User: The target is the probable GTP-binding protein EngB from Alkaliphilus oremlandii.

Target sequence: MKVISSEIVISAVAPKQYPENGLPEIALAGRSNVGKSSTVNTILKRRKLARVSASPGKTRTINFYIVNNEFHIVDLPGYGYAKVSKGEKETWGKMMETYLSSRKNLYEVILLVDIRHEPTADDKMMYDWIKHYGYGSIVIATKSDKISRGAYQKHFKMIREKLGMSPEDKIIPISSLKREGIDKLWHSIEEIFIANNLPITIEEAEEY

Starting binder: SEEEKRAIERALRLLEFLYESRKKLEIWMLKYIVEGIANMLKFVGDEELEKITLEYLEKAKKKKSDEEKRKVLVKYYKKMKPLVEKRVKEVEQ

Structure prediction before any mutation:
Amino acid sequence: MKVISSEIVISAVAPKQYPENGLPEIALAGRSNVGKSSTVNTILKRRKLARVSASPGKTRTINFYIVNNEFHIVDLPGYGYAKVSKGEKETWGKMMETYLSSRKNLYEVILLVDIRHEPTADDKMMYDWIKHYGYGSIVIATKSDKISRGAYQKHFKMIREKLGMSPEDKIIPISSLKREGIDKLWHSIEEIFIANNLPITIEEAEEY
Amino acid sequence: SEEEKRAIERALRLLEFLYESRKKLEIWMLKYIVEGIANMLKFVGDEELEKITLEYLEKAKKKKSDEEKRKVLVKYYKKMKPLVEKRVKEVEQ
Repeated sequence: MKVISSEIVISAVAPKQYPENGLPEIALAGRSNVGKSSTVNTILKRRKLARVSASPGKTRTINFYIVNNEFHIVDLPGYGYAKVSKGEKETWGKMMETYLSSRKNLYEVILLVDIRHEPTADDKMMYDWIKHYGYGSIVIATKSDKISRGAYQKHFKMIREKLGMSPEDKIIPISSLKREGIDKLWHSIEEIFIANNLPITIEEAEEY
Repeated sequence: SEEEKRAIERALRLLEFLYESRKKLEIWMLKYIVEGIANMLKFVGDEELEKITLEYLEKAKKKKSDEEKRKVLVKYYKKMKPLVEKRVKEVEQ
């Protein structure tokens, strides 16, 4: 994918704020601090388009980024805060359920997990949820620079087993720090666009 | 339509998720799974099944304990599964 332009459209807290342009959506889900915002910035060739926060428990939004004026990357609110009120959990759950159940132009939800660690119970719950909506063919293993390449297959096996991944589903290691794995991620997203006959311009980027 | 077909198939998958997760997930999560089913049924225009879904959500809300709420949602699953399976078969034509 050659990213010519990328801009934030809106940080939505309610469905009335969701873009109504009918453009295809690819969403990202993951625990707070998994590196999701850094991944968005890296794949969109921006430094600070998606805010990277070290402060869990902030007001949660769904962030819509338009890419090449042809599709959205959607950054879903993070989960798995150590202490959250019952009301905060319900707000997060309502936002997630409303988005997943209402977006007709949503084609994939990609779960991000940290390559170094066993997926948590919250990751398993989130994975199962997106699978039952018919998504979850791609998992991103973030922070891949923190382990040796020789260890990748061991960590992939652990992730597959904990999540209960189908053999045909992909794990893509990504390092935002080293800008690695971006082309493989875009190739997988492009396969989804092609399989759905979407009018998306697909060109090879020279570098990320 | 293909969109309606996908929505009713998704409703069936969400029913299965509800049952598989009935003891593992908190009630607020099970509630939102059922609300997702209601939204799929609304999208396909199945007012009867949507009404049943909303009635069971209300029944569960009135229970005092999480255990009682879970029992209501299991009864919902048992009632709805064969009805939604029938709708899936109908849209496969």

All structures and binding changes here are computational predictions, not measurements.

What does Leu14Ile + Tyr32His do to the binder?

Reply: Binder Leu14, in helix 1, rests on target Tyr133. Tyr32, in helix 2, lies against target Glu90, Gly93, Lys94 and Glu97, hydrogen bonding to the Glu90 backbone. Predicted binding is probably reduced, so the starting design remains the template for further changes. Ile14 adds contact with target His132, while His32 keeps the hydrogen bond but no longer packs against Glu90. Other contacts come and go, leaving no clear cause.

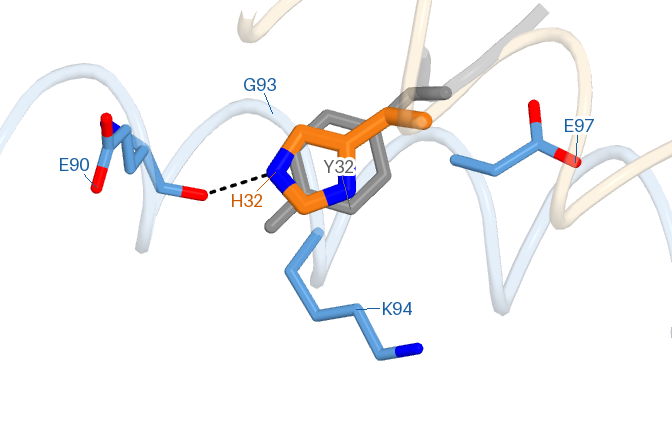
Tyr32His is shown with the old side chain gray, the new one orange, and target Glu90, Gly93, Lys94 and Glu97 blue. These views use one predicted model apiece and draw its polar contacts as dashes; some don't hold up in repeat predictions, and the text doesn't count them.

User: What about Trp28Arg + Phe43Gln?

Reply: Both sit in helix 2, where Trp28 covers target Lys89, Glu90, Trp92 and Gly93, and Phe43 meets target Lys104. The calculation strongly disfavors this mutant and finds no reliable bound arrangement. Trading aromatic rings for flexible polar groups probably costs packing, though either change could be responsible.

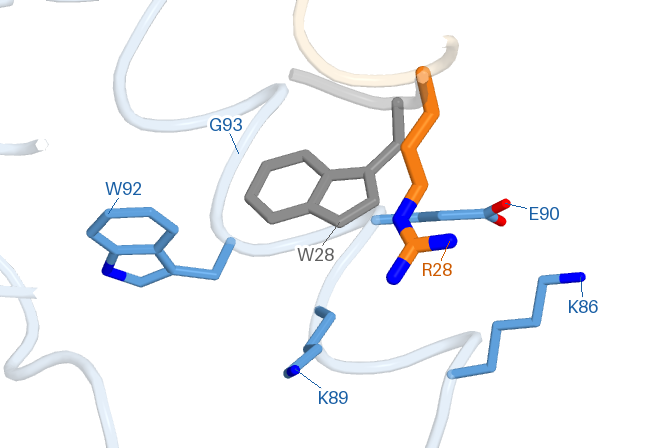
Trp28Arg is shown with target Lys86, Lys89, Glu90, Trp92 and Gly93.

User: And Asn39Leu?

Reply: Asn39, in helix 2, touches target Ser101 and hydrogen bonds to it. Predicted binding is greatly reduced, and the binder's placement becomes uncertain. Leucine is similar in size, but its side chain cannot hydrogen bond, suggesting that polarity matters here.

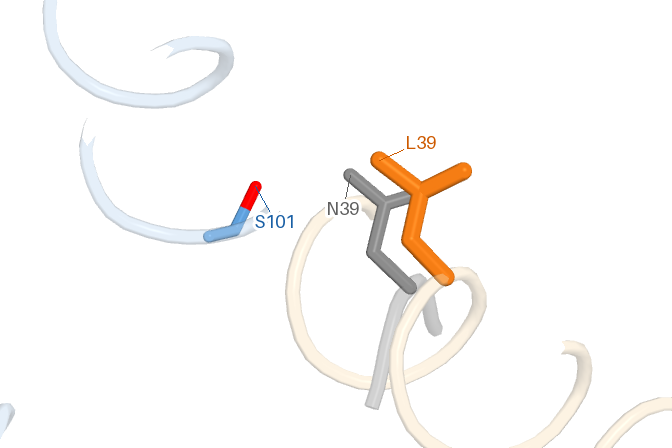
Asn39Leu appears beside target Ser101.

User: How does Phe17Lys fare?

Reply: The Phe17 ring extends from helix 1 onto target Asp128, Trp129 and His132. The mutant is predicted to bind far worse, with no dependable model of the complex. Lysine could in principle pair with Asp128, but it probably cannot replace a flat hydrophobic face against the target's rings.

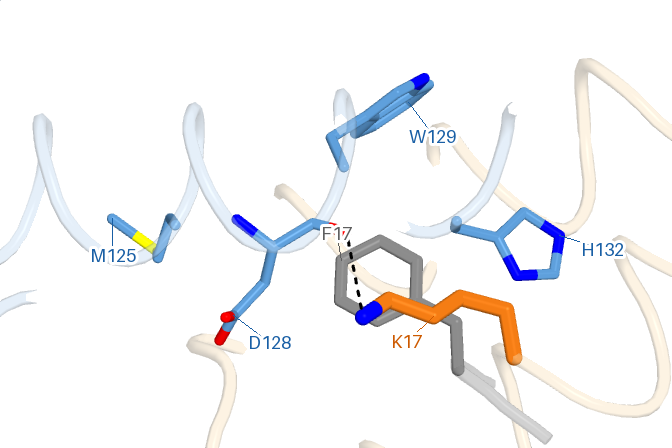
Phe17Lys is drawn with target Met125, Asp128, Trp129 and His132.

User: What happens with Asn39Ser?

Reply: This again replaces the amide that hydrogen bonds to target Ser101. The mutant underperforms badly in silico, and its contacts cannot be assigned with confidence. Polarity alone seems insufficient, perhaps because serine lacks asparagine's reach.

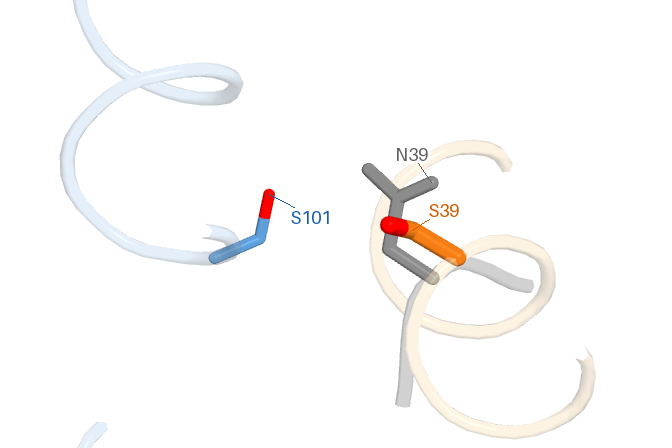
Asn39Ser is shown next to target Ser101.

User: And Glu20Ser + Trp28Glu?

Reply: Glu20, in helix 1, hydrogen bonds to target His132, while Trp28 lies on the target helix around Glu90 and Trp92. The pair is heavily disfavored by the calculation, which yields no trustworthy complex. Serine may fall short of His132, and glutamate replaces a broad ring with a negative charge near Glu90. These effects cannot be separated.

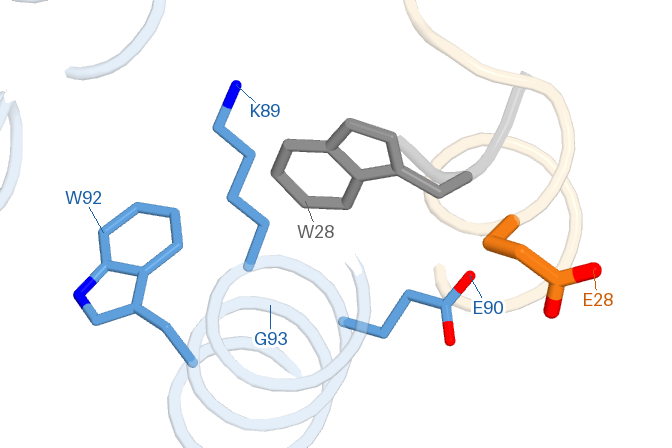
Trp28Glu appears with target Lys89, Glu90, Trp92 and Gly93.

User: What does Leu14Tyr + Tyr32Asn give?

Reply: Leu14 contacts target Tyr133, and Tyr32 spans the target helix from Glu90 to Glu97. Predicted binding is sharply reduced, and the binding mode is unresolved. Tyrosine might crowd position 14, or asparagine might offer too little nonpolar surface at 32.

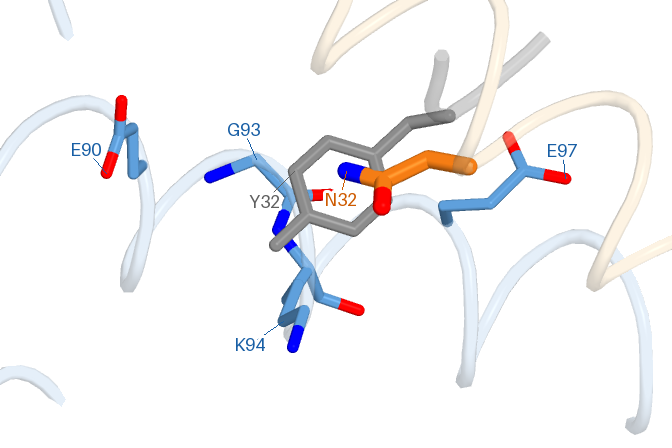
Tyr32Asn is drawn with target Glu90, Gly93, Lys94 and Glu97.

User: How about Arg10Trp + Gly36Arg?

Reply: Arg10, in helix 1, leans on target Tyr133 and hydrogen bonds to its backbone and to Tyr135. The backbone of Gly36, in helix 2, hydrogen bonds to target Glu97. This mutant is predicted to bind much worse and cannot be placed reliably. A long side chain replacing glycine could hold the helices apart, though the bulky tryptophan may also interfere.

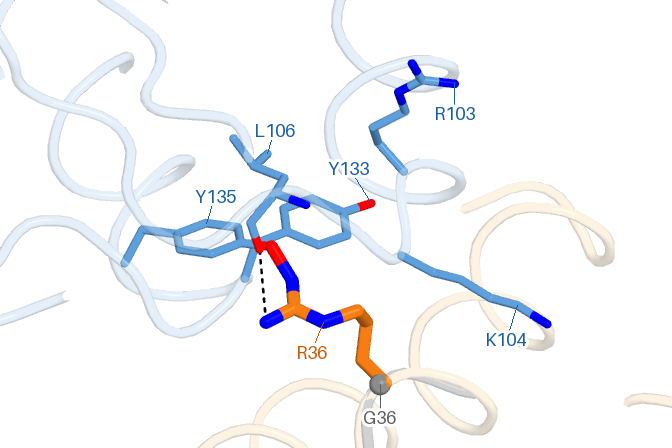
Gly36Arg is shown with the old binder overlaid on the new pose, near target Arg103, Lys104, Leu106, Tyr133 and Tyr135.

User: And Arg10Val + Trp28Gln?

Reply: Arg10 hydrogen bonds to the target's Tyr133 backbone and Tyr135, and Trp28 covers the target patch around Glu90 and Trp92. Predicted binding is improved, and this mutant becomes the template. Val10 keeps the Tyr133 packing without the hydrogen bonds, while Gln28 only grazes Glu90. These sparser contacts do not explain the gain. A compact nonpolar residue may suit position 10, but its effect is not isolated.

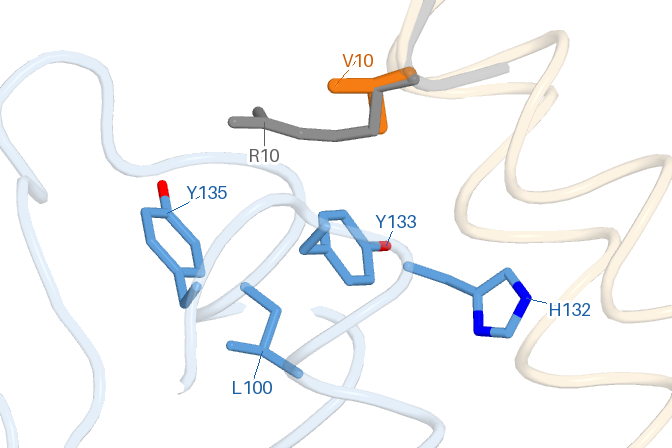
Arg10Val appears with target Leu100, His132, Tyr133 and Tyr135.

User: What does Glu35Tyr do?

Reply: In this template, Glu35 of helix 2 forms a salt bridge with target Lys94 while touching the like-charged target Glu97. The calculation strongly disfavors the change, leaving no convincing bound structure. Losing the salt bridge or adding a bulky ring may outweigh any relief from repulsion.

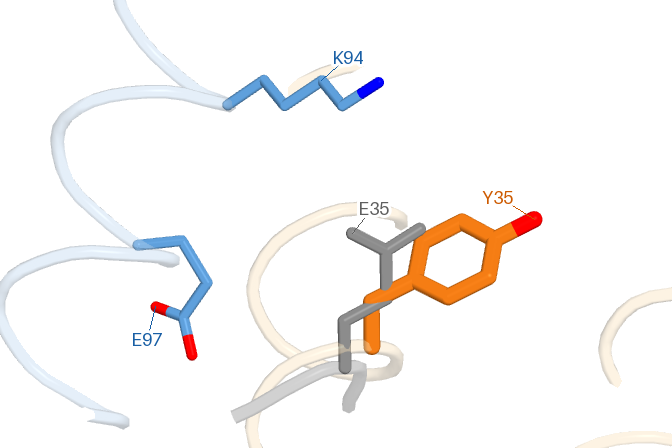
Glu35Tyr is shown beside target Lys94 and Glu97.

User: And Tyr32Ile?

Reply: Tyr32 still hydrogen bonds to the target's Glu90 backbone and rests on Gly93, Lys94 and Glu97. The mutant slightly outperforms the template in silico and replaces it. Ile32 touches target Gly93, Glu97 and now Trp129. The hydrogen bond disappears, as do binder Glu35's contacts with Lys94 and Glu97. Hydrophobic contact with Trp129 may tip the balance.

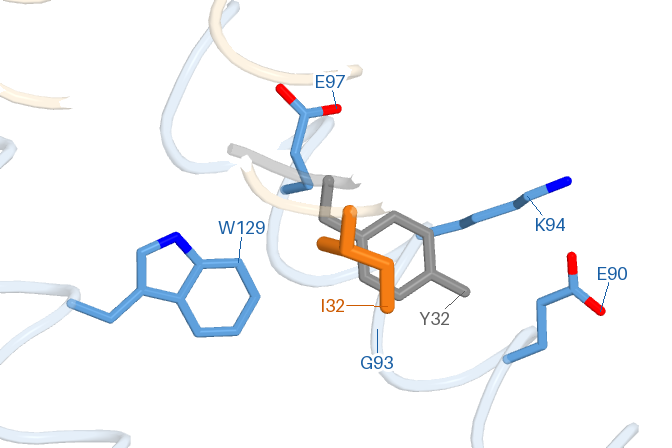
Tyr32Ile is drawn with target Glu90, Gly93, Lys94, Glu97 and Trp129.

User: What about Val10Arg + Met29Trp?

Reply: Val10 sits on target Tyr133, and Met29, in helix 2, lies against target Met125 and Trp129. Predicted binding is greatly reduced, with the complex too uncertain to read. Tryptophan may be too large for position 29, but the returning arginine could contribute.

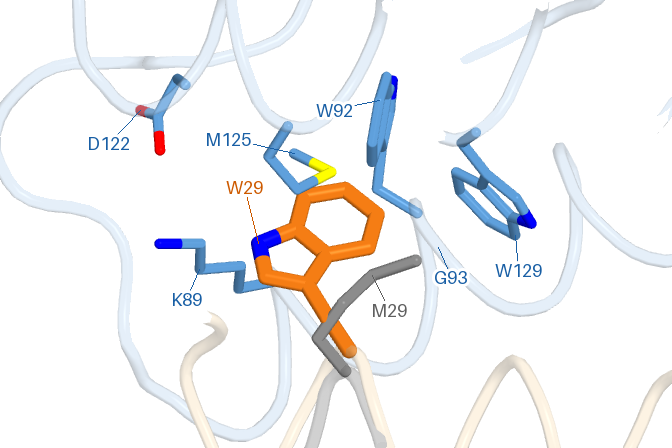
Met29Trp appears with target Lys89, Trp92, Gly93, Asp122, Met125 and Trp129.

User: How does Met29Phe + Asn39Asp fare?

Reply: Met29 contacts target Met125 and Trp129, and Asn39 now hydrogen bonds to target Glu97 and Ser101. The pair is favored by the calculation, and both changes enter the template. Phe29 keeps methionine's partners. Asp39 touches Ser101 without those hydrogen bonds and sits near the negative Glu97, as does binder Glu35, which regains its salt bridge to target Lys94. A rigid phenyl ring may fit the hydrophobic patch better, while aspartate preserves asparagine's shape, but neither can be credited alone.

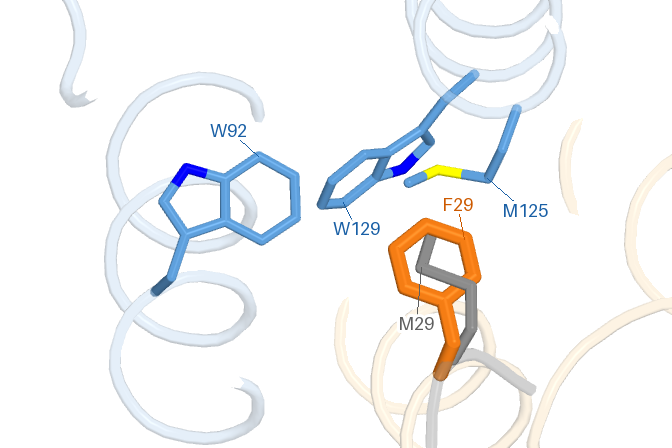
Met29Phe is shown with target Trp92, Met125 and Trp129.

User: And Lys31Arg?

Reply: Lys31, in helix 2, has no consistent contact with the target. Predicted binding is essentially unchanged, so the template keeps lysine. Arg31 forms a salt bridge with target Glu90, and binder Phe29 reaches target Trp92. Meanwhile, binder Arg6 loses its hydrogen bond to target Tyr135, and Arg13 switches from the target's His132 backbone to that of Lys131. Gains and losses may cancel, and exposed salt bridges often add little.

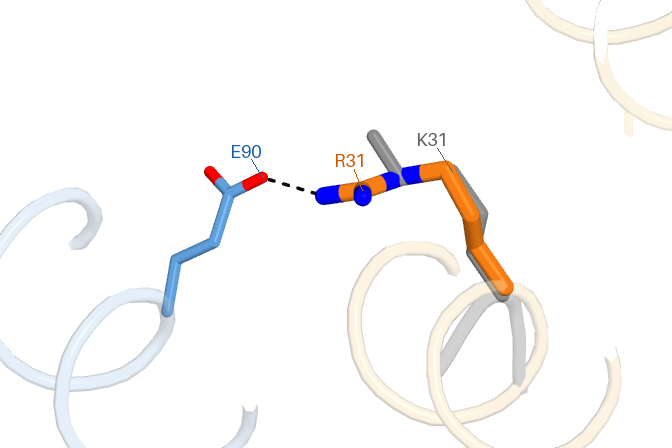
Lys31Arg appears beside target Glu90.

User: What happens with Phe17Met + Phe29Leu?

Reply: Both rings touch target Trp129, with Phe17 also on target Asp128 and His132, and Phe29 on Met125. The mutant is predicted to bind far worse, and no reliable interface emerges. Both replacements are hydrophobic, so ring shape or size probably matters at one or both positions.

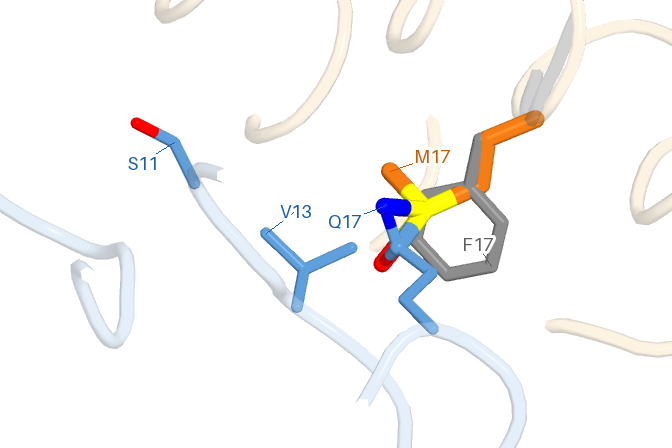
Phe17Met is shown with the old binder superimposed on the new pose, alongside target Ser11, Val13 and Gln17.

User: And Val10Arg + Phe29Met?

Reply: Val10 meets target Tyr133, and Phe29 meets target Met125 and Trp129. The mutant underperforms by a wide margin in silico, with no well-defined placement. Both incoming residues are accommodated in the starting design, so their effect may depend on the surrounding sequence. The loss fits a preference for valine, phenylalanine or both.

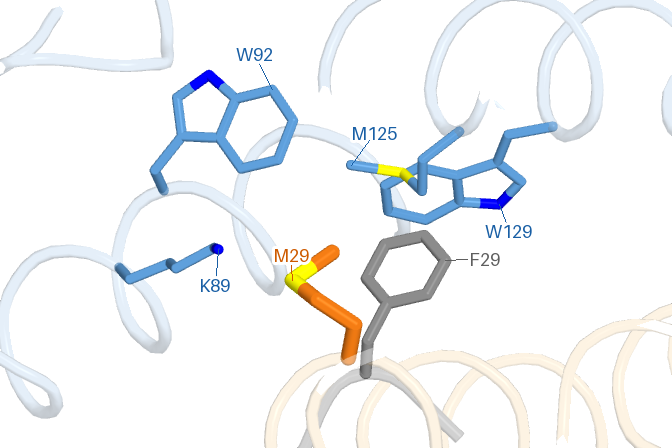
Phe29Met is drawn with target Lys89, Trp92, Met125 and Trp129.

User: What does Arg13Ala do?

Reply: Arg13, in helix 1, lies along target His132 and hydrogen bonds to its backbone. Predicted binding is sharply reduced. Ala13 still touches His132, but the hydrogen bond is gone, and binder Glu35 losing its close approach to target Glu97 does not compensate. Arginine probably anchors this end of the target helix, where backbone carbonyls welcome a positively charged donor.

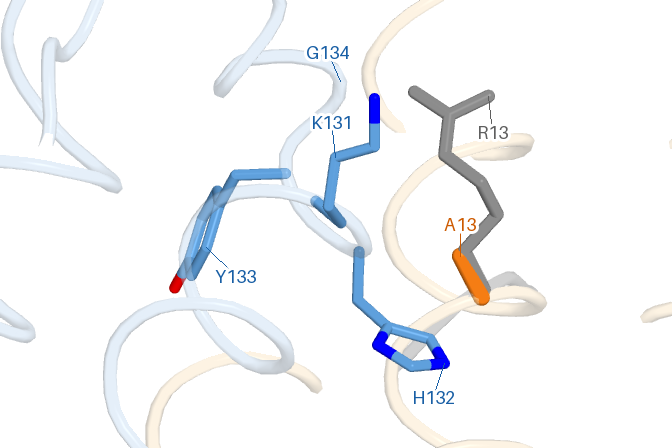
Arg13Ala appears with target Lys131, His132, Tyr133 and Gly134.

User: And Gln28Trp?

Reply: Gln28 now rests against target Lys86. The mutant is predicted to bind better and becomes the template. Trp28 covers target Lys89, Glu90 and Trp92, and binder Ile32 gains contact with target Lys94. The broad indole probably supplies packing that glutamine cannot. This hints that valine drove the earlier gain from Arg10Val + Trp28Gln, although the background has since changed.

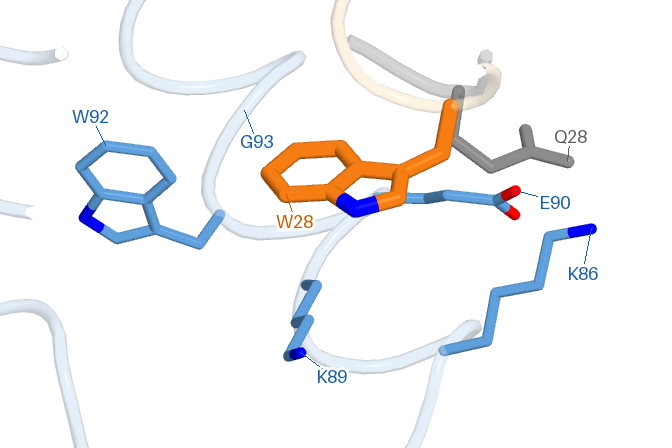
Gln28Trp is shown with target Lys86, Lys89, Glu90, Trp92 and Gly93.

User: Which design is best overall?

Reply: The current template, which is predicted to bind far better than the start and has a confidently modelled interface. It carries Arg10Val + Met29Phe + Tyr32Ile + Asn39Asp, with Trp28 restored.

Final binder: SEEEKRAIEVALRLLEFLYESRKKLEIWFLKIIVEGIADMLKFVGDEELEKITLEYLEKAKKKKSDEEKRKVLVKYYKKMKPLVEKRVKEVEQ

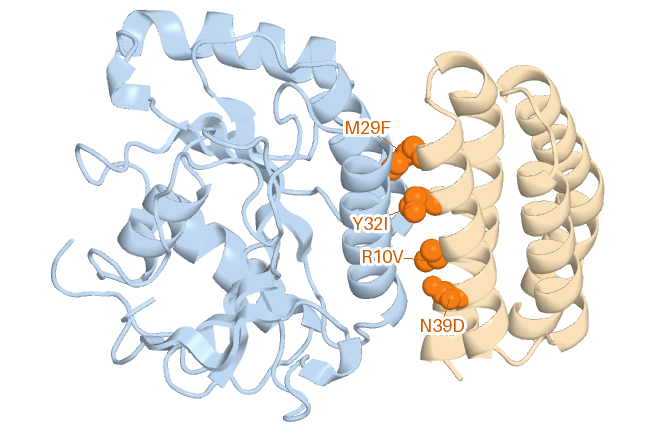
The whole final complex shows the target in pale blue, the binder in pale orange, and side chains differing from the start as orange spheres.

User: What does this target want from a binder?

Reply: The predictions favor an aromatic, hydrophobic center. Binder Phe17, Phe29 and Ile32 gather around target Trp129, while Trp28 covers the neighboring target helix at Trp92. Single changes support phenylalanine over lysine at 17, tryptophan over glutamine at 28 and, slightly, isoleucine over tyrosine at 32. Support for Phe29, and for compact Val10 against target Tyr133, comes only from paired changes.

Around that center, they favor particular polar side chains: Arg13 reaching the target's His132 backbone, Glu35 pairing with target Lys94, and asparagine or aspartate at 39 beside target Ser101. Binder Glu20, Gly36 and Phe43 are sensible to keep, though none is tested alone.

The calculation argues against lysine at 17, alanine at 13, tyrosine at 35, and leucine or serine at 39. It also disfavors replacing both central phenylalanines with nonaromatic residues, and gives no clear reward for an extra salt bridge from position 31. Side chains that match the target's local shape appear to matter more than simply adding contacts.